The starting design was a 65-residue minibinder, an N-terminal loop followed by two helices, set against the inhibitor of vertebrate lysozyme (Ivy) from an unclassified Hyphomicrobiales bacterium.

Target sequence: MMRLARSALTGIALCGLVAGGFATSASARAGAYLLDLIKTEPYRGAWTRMLAKEHDVPSWIKDFVVTGDGVNTPAHMVPVGVKAYTLATLCKAHDCADNMLYVIFAPDGSQAYARLVQAGKAPRLFGKPDVQVQSALSGAQ

Starting binder: VERPYLGADPRDREFLEAQEEGSERFFAELRRFARDPGATPERLEELTARMDEEMARLREAFRAR

Structure prediction before any mutation:
Amino acid sequence: MMRLARSALTGIALCGLVAGGFATSASARAGAYLLDLIKTEPYRGAWTRMLAKEHDVPSWIKDFVVTGDGVNTPAHMVPVGVKAYTLATLCKAHDCADNMLYVIFAPDGSQAYARLVQAGKAPRLFGKPDVQVQSALSGAQ
Amino acid sequence: VERPYLGADPRDREFLEAQEEGSERFFAELRRFARDPGATPERLEELTARMDEEMARLREAFRAR
């Protein structure tokens, strides 16, 4: 019984060992786009709750889930302490250097945080991230 | 392309590619930091501040183009 349980976990871990060979590139290569994430749970709920608590959200962010108008990149896994969070980005088309939103989701997708960077303005944090999440948001993609 | 930027024009794509290169280096440092027994909140803040400075310089250089 114990050997069968270890064998089954070893078989599952074999899939994890293959992921170990993919760890450096798998998140960037296979990631979903932000729009795809926020159309599905739990990311949709997390995105919605995050924005509902913020004032003066730019329309290119607020309307993105409906319009799809924006530049977004494939999501990928980034370290936050010992955990892996999902990072995705959104920027204003034709203006990405000056209007960028870095979005991060907790490992279970139930919490969203973001960092908004706009030209001439101080960076703005959404969702009250802790210092480790803030550091990952500063690194961006 | 392994990581297409949906909706990006050539100027946006150029910026995003440059940012991604810097971000990959930063996340490598964060992974090392996560395993470093000498890690402190102060050292994390220093690392983050260096990254913020690098990104600010990148944006400024890009705006000048």
């Amino acid at each position: 019984m114990m050997r069968l349980a270890r064998s089954a976990l070893t078989g599952i871990a074999l899939c994890g060992l293959v992921a170990g060979g993919f760890a450096t590139s798998a998140s960037a290569r296979a990631g979903a786009y932000l729009l795809d994430l926020i159309k599905t749970e739990p990311y949709r709920g997390a995105w919605t709750r995050m924005l509902a608590k913020e004032h003066d959200v730019p329309s290119w962010i607020k309307d993105f889930v409906v319009t799809g108008d924006g530049v977004n990149t494939p999501a990928h896994m980034v370290p936050v302490g010992v955990k892996a969070y999902t990072l995705a980005t959104l920027c204003k088309a034709h203006d990405c250097a000056d209007n960028m939103l870095y979005v991060i989701f907790a490992p279970d997708g139930s919490q969203a945080y973001a960092r908004l960077v706009q030209a001439g303005k101080a960076p703005r944090l959404f969702g009250k991230p802790d210092v480790q999440v803030q550091s990952a948001l500063s690194g961006a993609q | 392309v392994e990581r297409p930027y949906l909706g990006a024009d050539p100027r946006d794509r150029e910026f995003l590619e440059a940012q991604e290169e810097g971000s990959e280096r930063f996340f490598a440092e964060l992974r090392r930091f996560a395993r470093d027994p000498g890690a402190t909140p102060e050292r994390l803040e220093e690392l983050t501040a260096r990254m913020d400075e690098e990104m600010a310089r990148l944006r400024e250089a890009f705006r000048a183009r």

The binder's loop ran beside target residues V71 to T73. Helix 1 stretched from Ivy's H94 loop to its C-terminal helix, and helix 2 returned past target S135, R115 and A97. All complexes were modelled, so structures and binding outcomes alike were predictions rather than measurements.

The first step, F26R, replaced a helix 1 phenylalanine that rested on target S135 and G139. Following this change, the complex was predicted to be far more stable, and the variant became the current lead. Arginine kept the G139 contact and hydrogen-bonded to the backbone of target G139 and Q141. Carbonyls exposed at the end of a helix probably suited its charged donor group better than an aromatic ring.

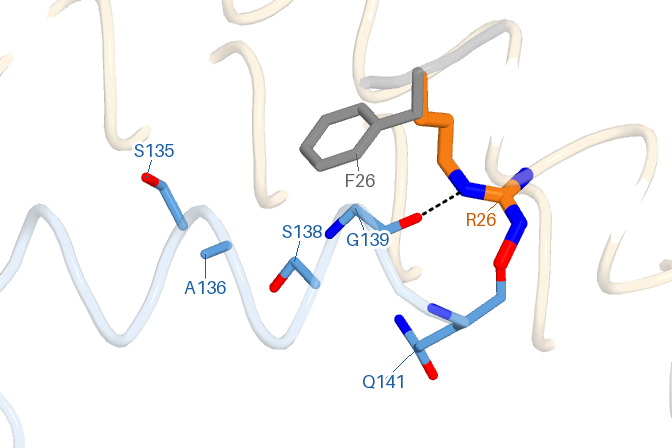
F26R beside target S135, G139 and Q141, with the old side chain gray, the new one orange and target residues blue. Dashes in these pictures mark polar contacts in a single prediction; the text follows the consensus of the predictions, so the two can differ.

L6A shortened a loop leucine that lay against target Y33 and shared a backbone hydrogen bond with target N72. The prediction was essentially unchanged binding, and the change was not kept. Alanine only grazed these residues, suggesting that neither interaction contributed much.

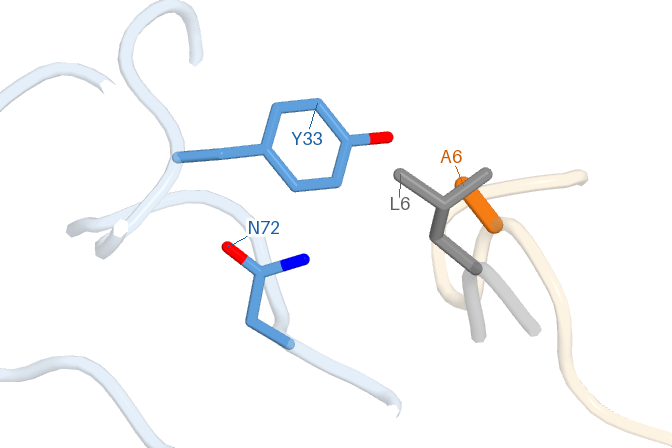
L6A beside target Y33 and N72.

R59I removed a helix 2 arginine that touched target V117 and hydrogen-bonded to Ivy's Y102, Q141 and A97 backbone. It was expected to leave the binder less able to bind, and was set aside. Isoleucine could make none of those bonds, and binder Q19 also lost its bond to target Y102, so a disrupted polar network was the likely cost.

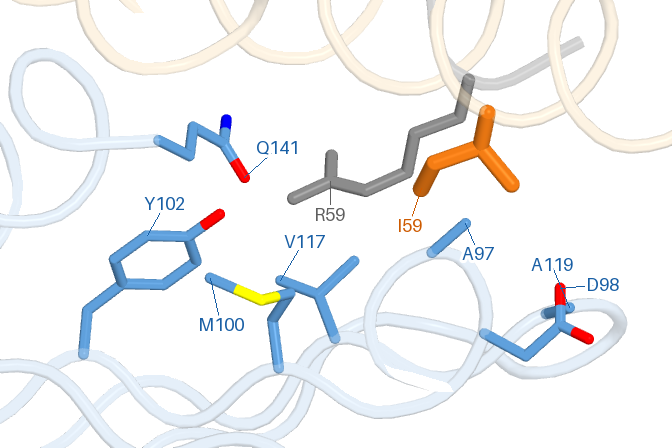
R59I near target A97, Y102, V117 and Q141.

D9L+L16Q altered a loop aspartate hydrogen-bonded to target H94 and a helix 1 leucine seated on target C91 and M100. Judged against the current lead, the modelled hold was far looser. Binder L9 still touched H94 but without the bond, while Q16 scarcely engaged Ivy. Either loss could have contributed, and both changes were discarded.

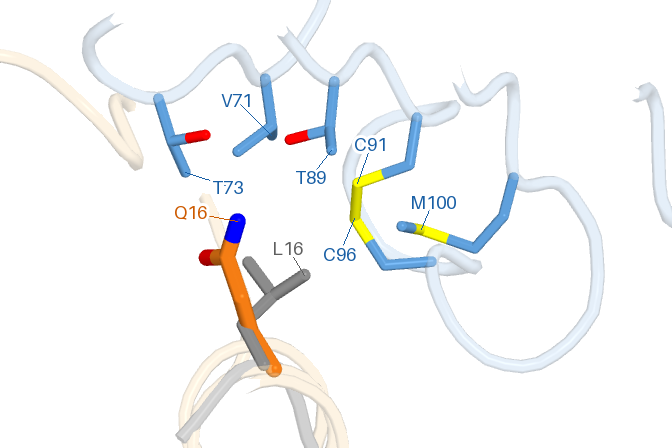
L16Q among target V71, T73, T89, C91 and M100.

M55H+L58F changed two helix 2 residues, a methionine against target Q141 and a leucine with no persistent target contact. With both in place, the computed complex was more stable, and the pair joined the current lead. H55 still met Q141, and F58 remained out of steady contact. Binder L44 gained contacts with target V131 and Q132, while binder R59 lost its bonds to target Y102 and Q141. These shifts neither explained the gain clearly nor singled out one change.

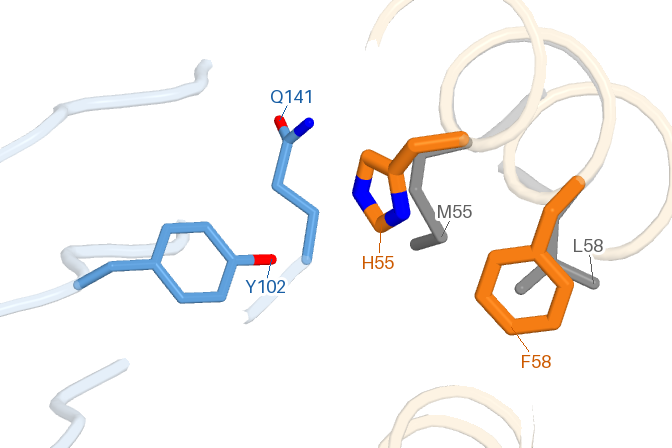
M55H+L58F with target Y102 and Q141.

L16G+E45F removed the leucine side chain from target C91 and M100 and replaced a helix 2 glutamate touching target V131. The prediction was sharply reduced binding, and the pair was dropped. Neither new residue made much contact, and binder L6 lost its grip on target Y33 and N72. Glycine plausibly left a cavity and weakened helix 1, although E45F may have shared the blame.

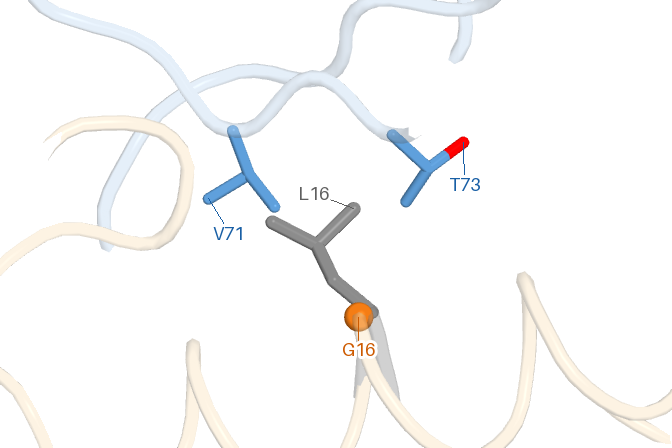
L16G near target V71 and T73, with the old binder laid onto the new pose.

L6A was then tried on the updated lead, where the leucine still met target Y33 and N72. The variant was predicted to be about as able to bind, and leucine stayed. Alanine merely brushed target G70 and V71, again implying that the original contacts were dispensable.

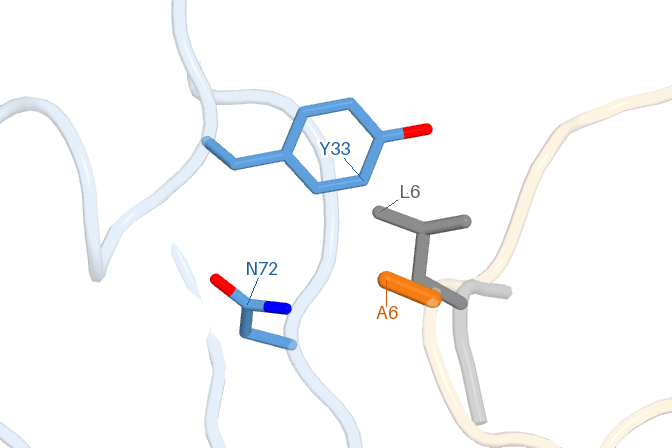
L6A with target Y33 and N72.

Q19N shortened a helix 1 glutamine that lay against target Y102 and Q141 and hydrogen-bonded to the tyrosine. Relative to the current lead, the predicted hold was looser, so glutamine was retained. Asparagine offered the same amide but hardly reached either residue, apparently because it was one methylene too short.

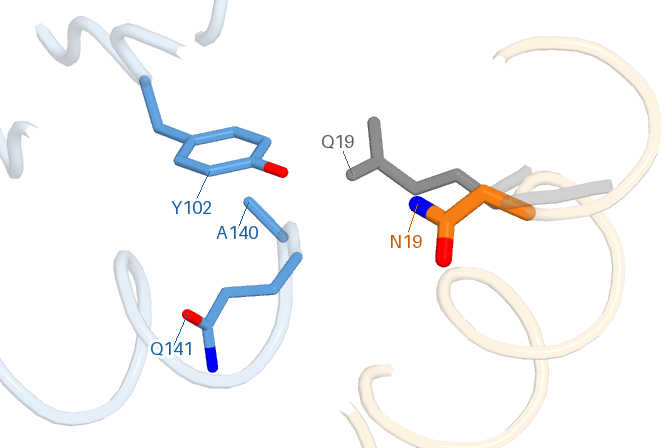
Q19N near target Y102, A140 and Q141, with the old binder laid onto the new pose.

L16V put a smaller hydrophobic residue in place of the leucine on target C91 and M100. Following the change, the modelled complex was less stable, and the current lead stood. Valine only skimmed target V71, T73 and C91, and the binder's loop contacts shifted. Hydrophobicity seemed insufficient without leucine's reach.

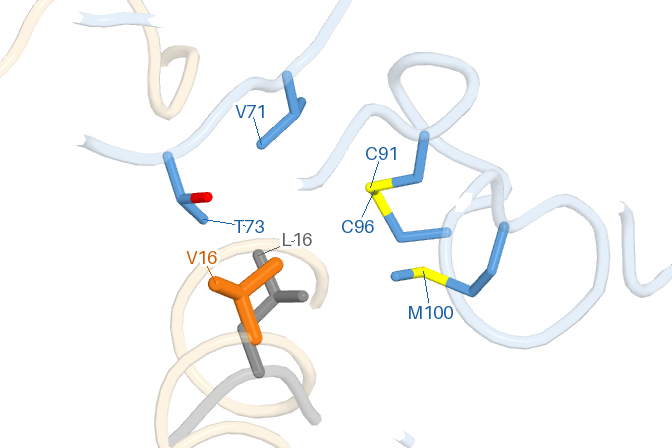
L16V among target V71, T73, C91 and M100.

F27Y added a hydroxyl to a helix 1 ring nestled among target V78, P79, L87, A136, G139 and A140. The prediction was no appreciable effect on binding, and phenylalanine remained. Tyrosine hydrogen-bonded to the backbone of target A136 and A140 but gave up P79 and L87, perhaps an even exchange.

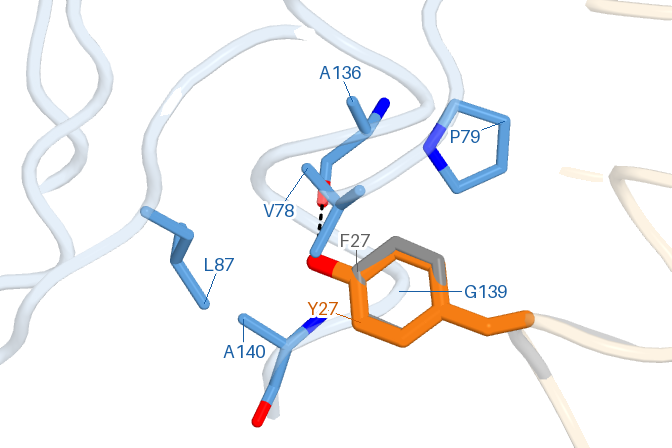
F27Y among target V78, L87, A136 and A140, with the old binder laid onto the new pose.

G22N gave a side chain to a helix 1 glycine in faint contact with target Q141. It was expected to leave the binder better able to bind, and was carried forward. Asparagine touched Q141 just as faintly, and some contacts elsewhere disappeared, including binder R26's bond to target G139. The contacts did not explain the improvement.

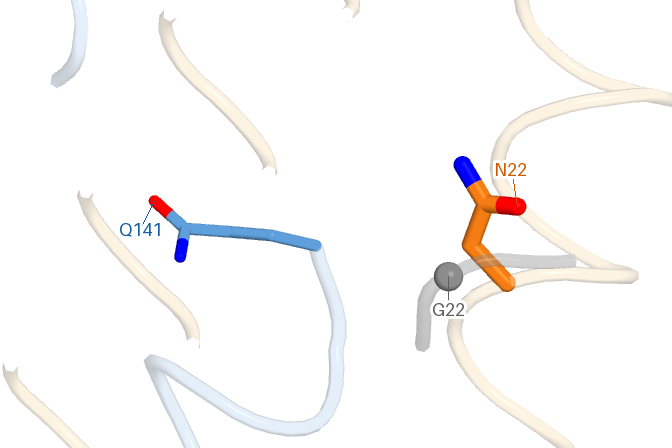
G22N beside target Q141.

S23E+T48Q replaced a helix 1 serine, which bonded to the backbone of target G139 and touched A140, and a helix 2 threonine resting on target S135 and S138. Against the current lead, the computed hold was far looser, and neither was kept. E23 hydrogen-bonded to target H76 and Q48 to target S135, but the serine's bond vanished and binder F27 lost target L87 and A140. The longer side chains may have crowded this region, though their effects were not separated.

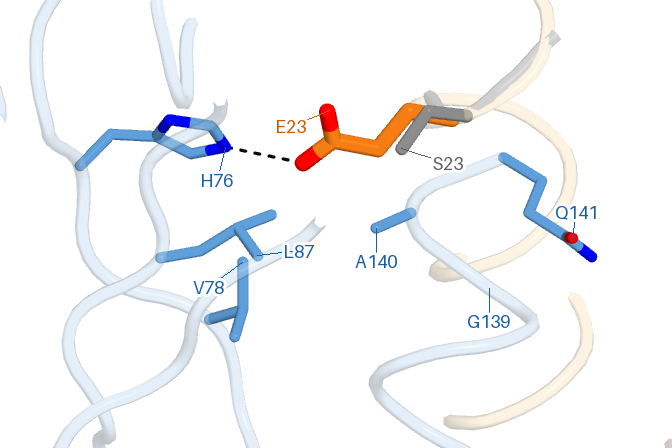
S23E near target H76, L87, G139 and A140.

R26V exchanged the arginine that lay on target G139 and bonded to the backbone of target Q141. After this change, the complex was predicted to be far less stable, so arginine stayed. Valine made no lasting contact, and binder S23 lost its bond to G139. Like the original phenylalanine, valine had no side-chain donor, which this site appeared to reward.

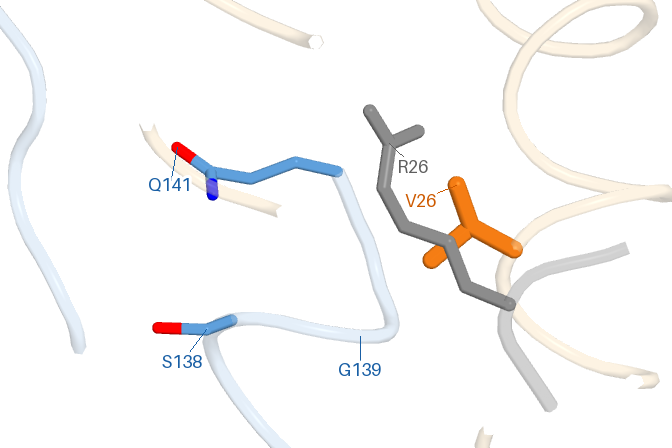
R26V beside target S138, G139 and Q141.

R59V replaced an arginine that by now bonded only to the backbone of target A97 and touched target V117. Predicted binding was about the same, and the current lead was unchanged. Valine barely reached target A97 and D98. The contrast with R59I may have arisen because arginine had already lost its bonds to target Y102 and Q141, leaving less to forfeit.

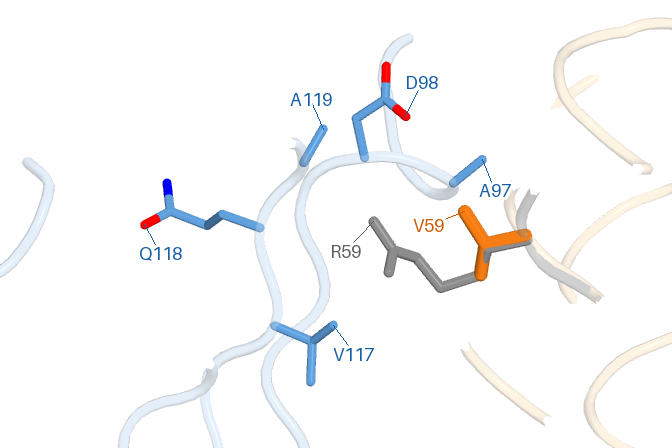
R59V near target A97, D98 and V117.

L16Q, this time alone, replaced the leucine resting on target C91. The variant was predicted to be far less able to bind and was rejected. Glutamine made only glancing contacts around target V71, C91 and M100, probably because its amide suited this largely nonpolar patch poorly. This change could therefore have sufficed for the earlier D9L+L16Q result.

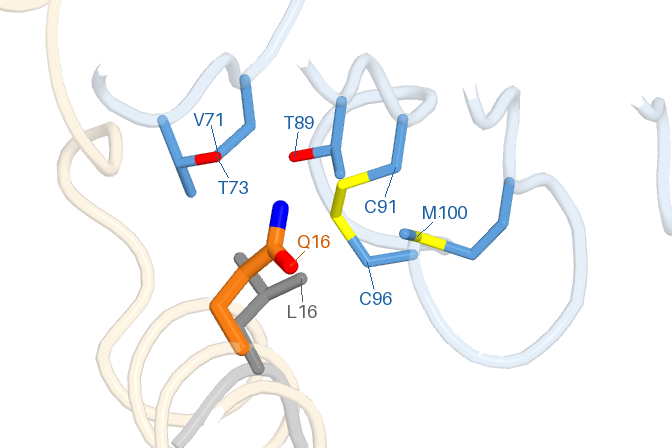
L16Q with target V71, T73, T89, C91 and M100.

P4Y+L6K altered a loop proline whose backbone bonded to target Y33 and the leucine that met target Y33 and N72. Judged against the current lead, the modelled hold was neither firmer nor looser, and the pair was not adopted. Those contacts all survived, and Y4 also touched target P74. Bonding through the backbone likely made these positions tolerant.

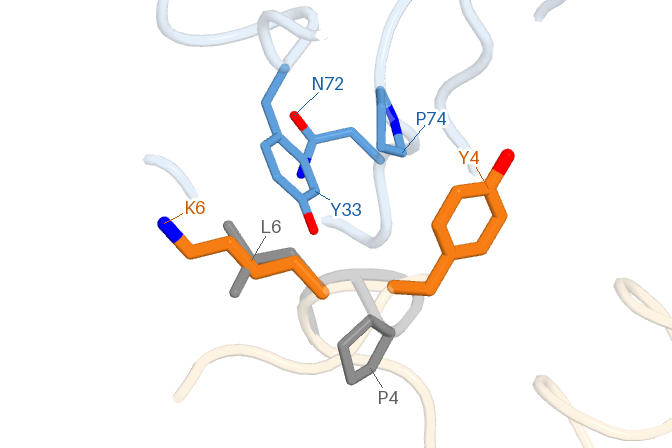
P4Y+L6K beside target Y33, N72 and P74.

The best design overall carried G22N+F26R+M55H+L58F. Its interface was modelled with confidence, and it was predicted to bind far better than the start.

Final binder: VERPYLGADPRDREFLEAQEENSERRFAELRRFARDPGATPERLEELTARMDEEHARFREAFRAR

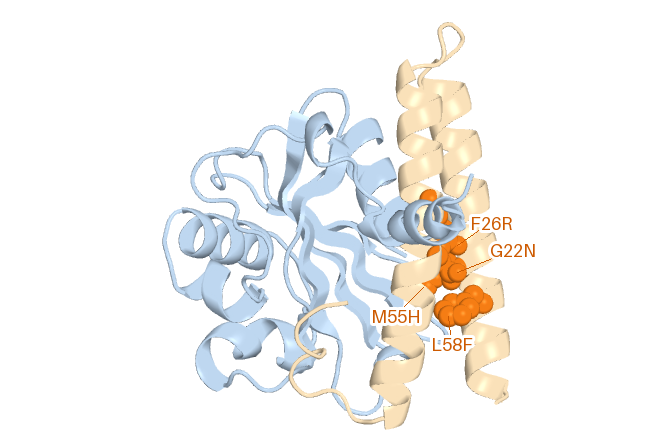
The whole final complex, with the target pale blue, the binder pale orange and side chains that differ from the start as orange spheres.

Taken together, the predictions favored a binder anchored through helix 1. They called for leucine at position 16 against target C91, glutamine at 19 to reach target Y102, and arginine at 26 to donate hydrogen bonds to Ivy's C-terminal backbone. Either phenylalanine or tyrosine served at 27. Binder D12 on the backbone of target H94 to C96, F15 against target M100 and D52 paired with target R115 also featured in the interface, but were never varied. N22 and the H55 and F58 pair were favored for unclear reasons, while positions 4 and 6, and 59 in the later lead, tolerated the changes tried. The predictions argued against a smaller or polar residue at 16, a shorter amide at 19, a hydrophobic residue at 26, and enlarging S23 and T48 together.